# Side-chain changes at a nanobody interface with FliK

The nanobody covered a largely hydrophobic surface of the flagellar hook-length control protein FliK from Pseudomonadota, where β-strands lay beside a helical region. Leucine, valine and aromatic side chains lined this surface, with charged residues nearby. All structures were computed rather than measured, as were the shifts in binding, which reflected how a structure prediction rated each variant's interface.

Target sequence: GNESADPATRAWRARFTLNVEPAGPVHALITLSGDKTFVRMWAERPATAQQLRDGVAELSQALARAELKPGDILVREGTPPQPAPPR

Starting nanobody: QVQLQESGGGSVQAGGSLRLSCVASGSNAVVLGMDWYRQAPGKQRELVAGILVVGITHYGDFVKGRFTISRDNAKNTVYLQMDSLKPEDTAVYYCAALVLSRRIGLPRYWGHGTQVTVSS

Modelled complex:
């Protein structure tokens, strides 16, 4: 059975990639650590990276509406240098 | 869990329009993106359109500007406006949602589908 999760010792990560036109490749890493949800996003195309930045507030609000505390939400151009290993 | 309900399907003549809706419901769910897929008899399910919570949209190649996806993030609802419909658009249209779940991760949920029939 599931032991109750101790937020101080638990971290959870999920990754996805979307490669569609006209956005091009988009990568996201979502980390749930303690009570907070952290999101890192990468877009290889600059216009797409700007679209992601423009959407950060909406993502933060969606997390809050679902009772997840938003942590940092970061957007970079390029690809992730080292994708987190799957668990 | 998350439940998806499609609506707006029906029968139209070629050249006509339909607007599909999909509502995602469920407690404590973050809907990161919603997509429409379709499946005609004897064919594989194919992506029609998708939209992320951050606003990025994408379309299957066959759409060629005829369909427009949009969403209302506060209502967890996605819309597909389908114009200039052709008989080959006849299919069951399914809504899918990518959801962030603290318990499960990034599950994808599917609706039951709505029939779209386009007659010549």
């Amino acid at each position: 059975g599931n032991e109750s999760a101790d937020p101080a010792t638990r971290a959870w990560r999920a990754r996805f990639t979307l490669n569609v036109e006209p956005a091009g490749p988009v990568h996201a890493l979502i980390t749930l650590s303690g009570d907070k949800t952290f999101v890192r996003m990468w877009a290889e195309r600059p216009a797409t990276a700007q679209q992601l930045r423009d959407g950060v507030a909406e993502l933060s609000q969606a997390l809050a509406r679902a009772e997840l505390k938003p942590g940092d939400i970061l957007v970079r151009e390029g690809t992730p240098p080292q994708p987190a290993p799957p668990r | 869990q998350v439940q998806l309900q499609e609506s707006g399907g029906g029968s139209v003549q070629a050249g006509g329009s339909l607007r599909l809706s999909c509502v995602a419901s469920g407690s404590n769910a973050v809907v990161l993106g919603m997509d429409w897929y379709r499946q005609a008899p004897g064919k594989q399910r194919e992506l029609v359109a998708g939209i992320l919570v951050v606003g990025i949209t994408h379309y299957g190649d066959f759409v060629k500007g005829r369909f427009t996806i949009s969403r209302d993030n506060a209502k967890n609802t996605v819309y597909l406006q389908m114009d200039s419909l052709k008989p080959e658009d006849t299919a069951v249209y399914y809504c899918a949602a990518l959801v962030l779940s603290r318990r499960i991760g990034l599950p994808r949920y599917w609706g039951h589908g709505t029939q779209v029939t386009v007659s010549s």

Numbering is sequential along each chain and follows no antibody scheme. Target residues are marked as FliK's; all others belong to the nanobody. Each trial was built on and compared with the working design, the best design up to that point.

## Trial 1: I56S+T57N

In CDR2, I56 rested against FliK L52, while T57 grazed FliK P22. Changing them to serine and asparagine was predicted to impair binding severely. The variant could not be placed reliably, but the loss of a hydrophobic contact at position 56 was a plausible cause.

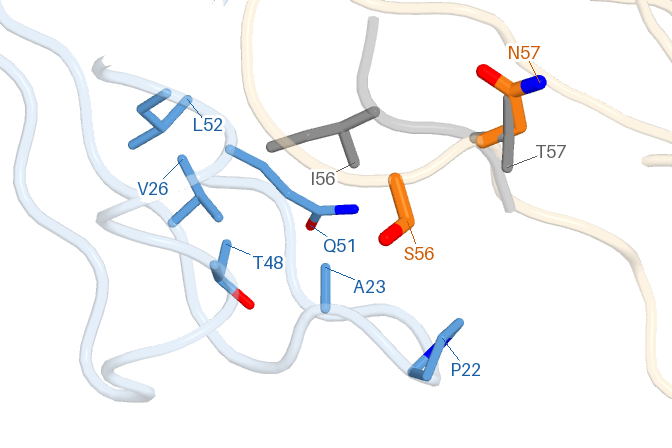
I56S+T57N laid onto the earlier design's pose near FliK P22 and L52, with old side chains gray, new ones orange and target residues blue. Here and below, any dashes link polar atoms that lie close in one sampled model; some don't hold up in repeat predictions, and the text doesn't count them.

## Trial 2: G33I+R102K

G33 in CDR1 had no stable contact, and R102 in CDR3 lay against FliK L32 and L68. With isoleucine and lysine in their places, predicted binding improved, and both changes entered the working design. I33 reached FliK F16 and L18, while K102 kept FliK L68 and formed a backbone hydrogen bond with FliK W12. Covering hydrophobic strand residues probably helped, although either change could have been responsible.

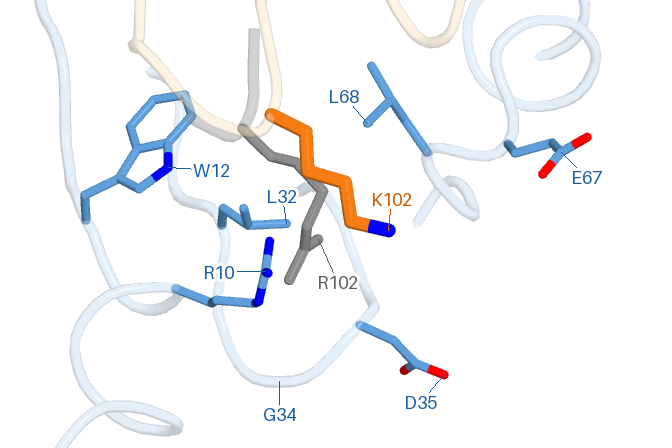
R102K beside FliK W12, L32 and L68.

## Trial 3: L32I+L52V

Two leucines became β-branched residues: L32, which skimmed FliK F16, I30 and L59, and L52, which contacted FliK L18. The pair was predicted to impair binding greatly. I32 engaged FliK F16, but V52 scarcely reached FliK L18, suggesting that valine was too short there.

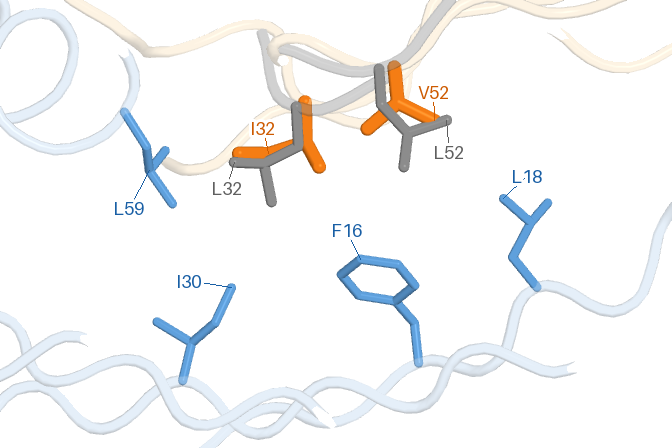
L32I+L52V near FliK F16, L18 and I30.

## Trial 4: V53T+L100I+S101D

L100 sat among FliK W12, I30 and L68, whereas V53 only brushed the helical region and S101 brushed FliK W12. The three changes impaired predicted binding. Of the leucine's partners, I100 kept only FliK L68, and T53 and D101 remained marginal. Leucine's shape may have fitted this patch better than its isomer's.

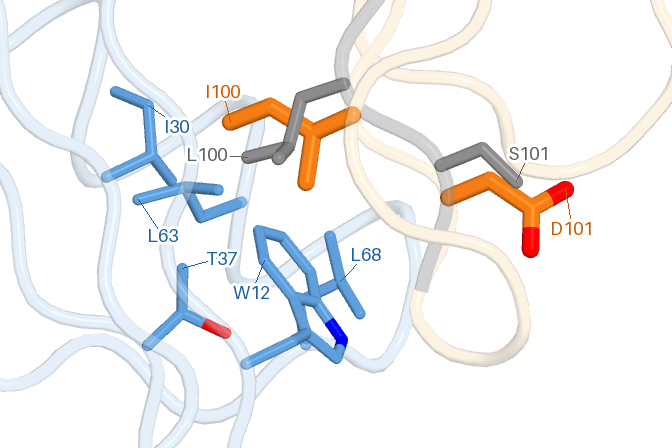
L100I+S101D with FliK W12, I30 and L68.

## Trial 5: T57G+Y59H+L106N

T57 and Y59 lightly touched FliK P22 and E21, respectively, and L106 in CDR3 leaned on FliK A14. Binding was predicted to be much impaired, and no dependable arrangement emerged. A polar amide may have suited the strand surface poorly, and glycine may have loosened CDR2.

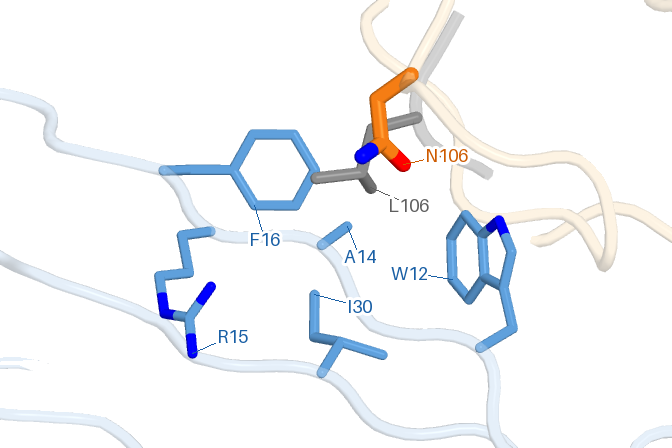
L106N near FliK A14, F16 and I30.

## Trial 6: L52F+L106E

Phenylalanine replaced L52, which met FliK L18, and glutamate replaced L106, which met FliK A14. These changes were predicted to impair binding sharply, leaving the nanobody's position uncertain. A rigid ring at 52 or a charge against nonpolar surface at 106 could each have been costly.

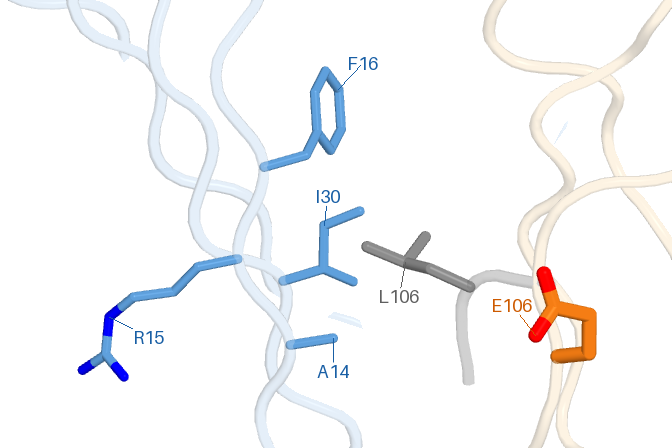
L106E laid onto the earlier design's pose near FliK A14, R15 and F16.

## Trial 7: L52M+R108D

L52 contacted FliK L18, while R108 had no consistent partner. Methionine and aspartate were predicted to improve binding and were carried forward. M52 spanned FliK L18 and V26, and D108 formed a salt bridge with FliK R87. Elsewhere, V54 gained FliK M41, L98 gained FliK R87, and the backbones of Y59 and FliK E21 became hydrogen bonded. Flexible reach and complementary charge both offered likely explanations.

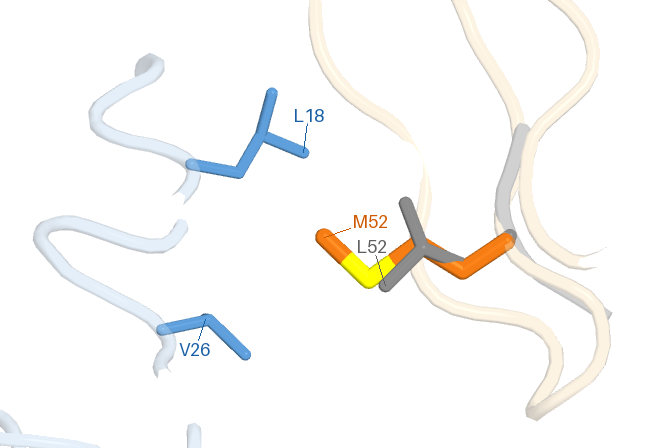
L52M with FliK L18 and V26.

## Trial 8: N28G+G105L

N28 lay at the fringe of FliK A66 and E67, and G105 at the fringe of FliK W12. Changing both impaired predicted binding. G28 stayed peripheral and the Y59 backbone bond disappeared, although L105 contacted FliK E3, W12, R13, A14 and L32. The added contact did not explain the result; moving glycines may have altered the loops' preferred shapes.

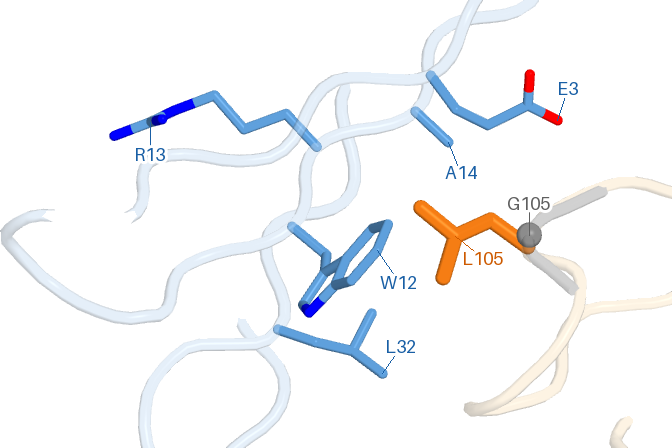
G105L among FliK E3, W12, R13, A14 and L32.

## Trial 9: L98Q+L100F

In the working design, L98 lay against FliK F16 and R87, and L100 against FliK I30 and L68. Glutamine and phenylalanine were predicted to impair binding. F100 kept its partners and added FliK A14, but Q98 made no lasting contact, and the Y59 backbone bond was lost. Removing the leucine from FliK F16 may have outweighed any benefit of the ring.

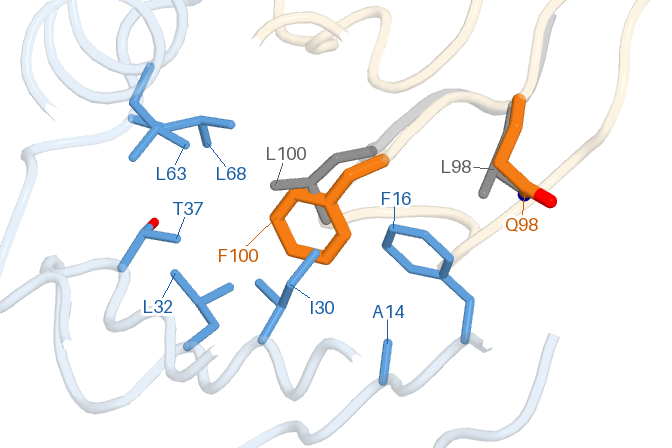
L98Q+L100F near FliK A14, F16, I30 and L68.

## Trial 10: V54W+Y59H+S101R

V54 nestled among FliK M41, L52, G55 and L59, Y59 bonded to the FliK E21 backbone, and S101 grazed FliK W12. A large impairment of binding was predicted. W54 retained the valine's partners and added FliK F16, H59 lost the bond, and R101 found no regular partner. Tryptophan may have crowded a site sized for valine.

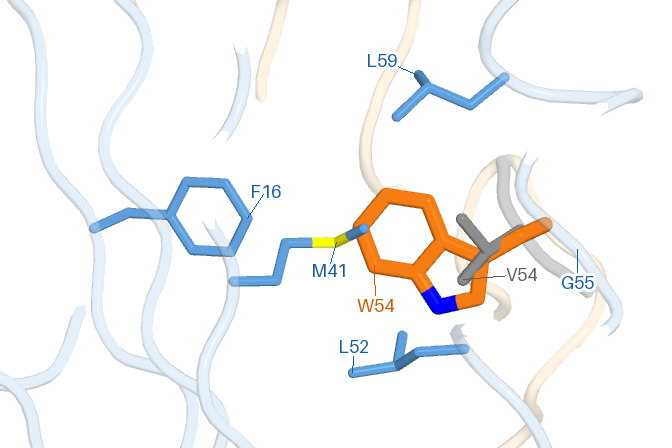
V54W with FliK F16, M41, L52, G55 and L59.

## Trial 11: I33Y+V54F

Aromatic residues replaced I33, which covered FliK F16 and L18, and V54, which sat between FliK M41 and the helical region. Predicted binding was strongly impaired. F54 kept the same neighbours, but Y33 lost FliK F16 and the Y59 backbone bond broke. Excess bulk was again a reasonable inference.

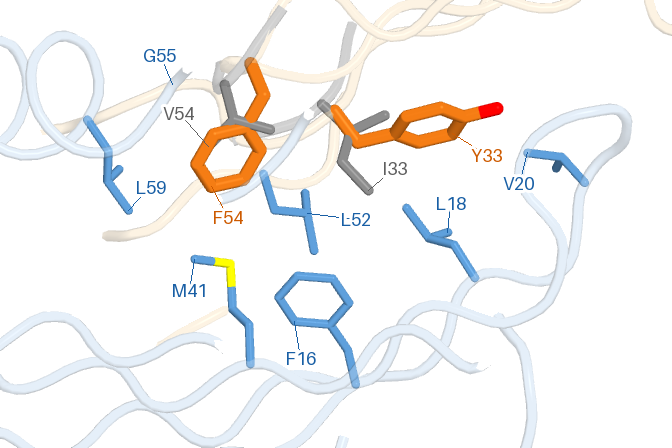
I33Y+V54F near FliK F16, L18, M41 and L59.

## Trial 12: A29E+L106Y

A29 only just reached FliK A66, while L106 lay across FliK A14, R15 and F16. The changes were predicted to impair binding heavily. E29 remained marginal. Y106 contacted FliK G1 and A14 and hydrogen bonded to the backbone of FliK N2 and R15, but both it and I33 lost FliK F16. The new polar bonds apparently did not compensate for that hydrophobic contact.

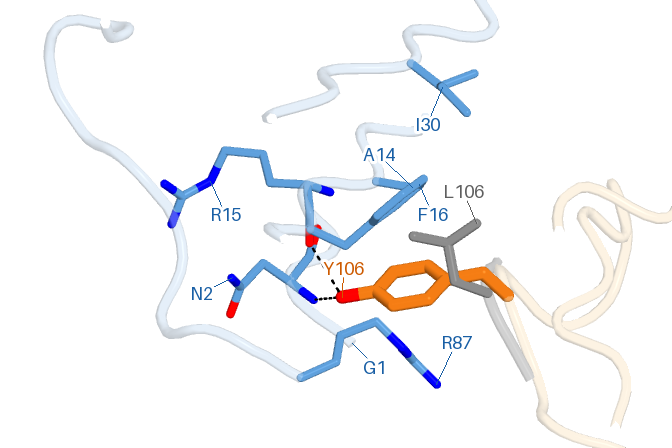
L106Y with FliK N2, A14, R15 and F16.

## Trial 13: V30Y+G105L+D108N

V30 rested on FliK A62 and L63, G105 skimmed FliK W12, and D108 paired with FliK R87. Together, the replacements severely impaired predicted binding. With no trustworthy complex to inspect, crowding at the helix, loss of the charge pair and altered CDR3 geometry all remained possible causes.

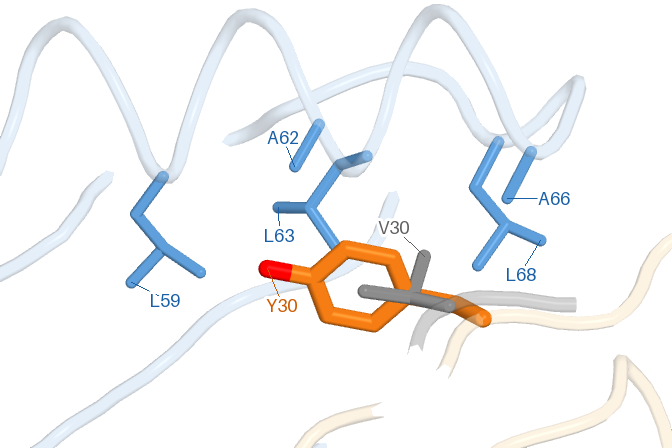
V30Y beside FliK A62, L63 and A66.

## Trial 14: A29I+H58Y+I104S

H58 contacted FliK V20, while A29 and I104 made glancing contact with FliK A66 and W12, respectively. This combination was predicted to improve binding and became the working design. Y58 covered FliK L18 and V20, S104 settled against FliK W12, and I29 stayed peripheral. FliK R87 gained a salt bridge with D35 and contact with I33, and N28 bonded to the FliK A66 backbone. These gains presumably outweighed losing the Y59 backbone bond and a contact between K102 and FliK L32.

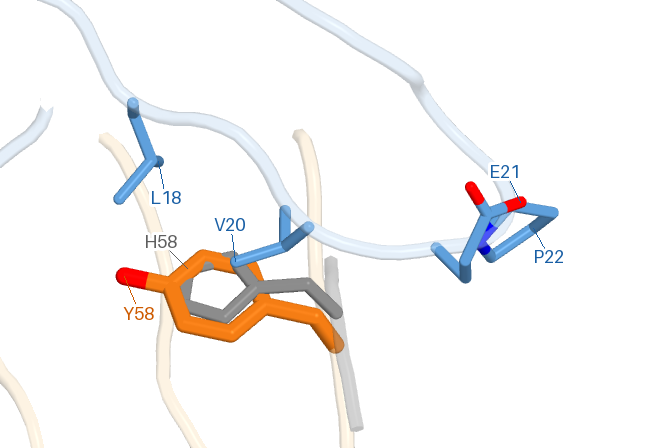
H58Y with FliK L18, V20, E21 and P22.

## Trial 15: L98Y+S101D+D108N

L98 touched FliK F16 and R87, D108 paired with that arginine, and S101 brushed FliK W12, L32 and L68. Binding was predicted to be greatly impaired. Neither Y98 nor N108 held a contact, and D101 remained marginal. I33 and D35 also lost FliK R87, and S104 lost FliK W12. Disruption of the network around the arginine was the likely reason.

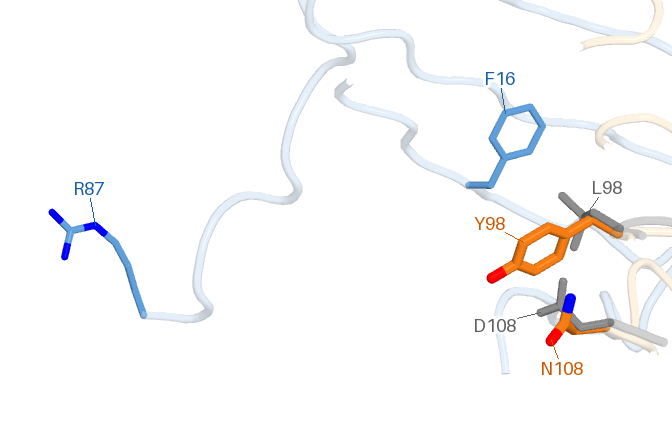
L98Y+D108N near FliK F16 and R87.

## Trial 16: N28H+I56F

N28 hydrogen bonded to the FliK A66 backbone, and I56 lay against FliK Q51 and L52. Histidine and phenylalanine impaired predicted binding. H28 exchanged the bond for contact with FliK E67, while F56 lost FliK Q51 but added FliK L18, A23 and V26. The broader contact may not have repaid the missing hydrogen bond.

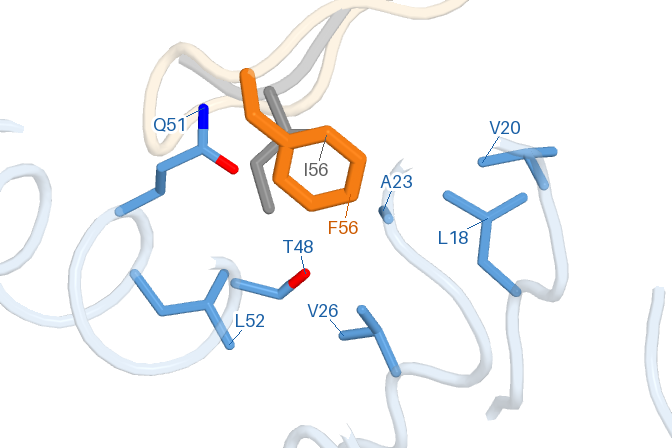
I56F among FliK L18, A23, V26, Q51 and L52.

## The resulting design: A29I+G33I+L52M+H58Y+R102K+I104S+R108D

The best design combined the changes of trials 2, 7 and 14. It was predicted to bind far better than the starting nanobody, with a confidently modelled interface.

Final sequence: QVQLQESGGGSVQAGGSLRLSCVASGSNIVVLIMDWYRQAPGKQRELVAGIMVVGITYYGDFVKGRFTISRDNAKNTVYLQMDSLKPEDTAVYYCAALVLSKRSGLPDYWGHGTQVTVSS

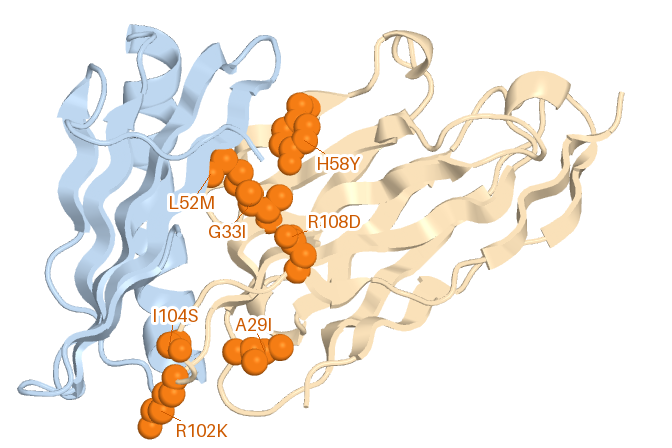
The final complex, with FliK pale blue, the nanobody pale orange and side chains that differ from the start as orange spheres.

Because changes always came in groups, the preferences at single positions remained inferences. The predictions favored aliphatic side chains over FliK's strands: I33, M52 and L98 around FliK F16, L106 on FliK A14 and I30, and L100 among FliK W12, I30 and L68. Y58 extended this cover to FliK L18 and V20. Against the helical region, they favored compact, branched V30, V54 and I56.

Around this core, the favored design placed the acidic D35 and D108 beside FliK R87, and made hydrogen bonds from N28, N73, K102 and G105 to FliK A66, E58, W12 and E3, respectively. The predictions disfavored variants with aromatic rings at 30, 33, 52, 54, 56, 98, 100 or 106, polar replacements at 56, 98 or 106, valine at 52, leucine at 105, or asparagine in place of D108. Overall, they favored well-fitted hydrophobic side chains and paired charges over added bulk.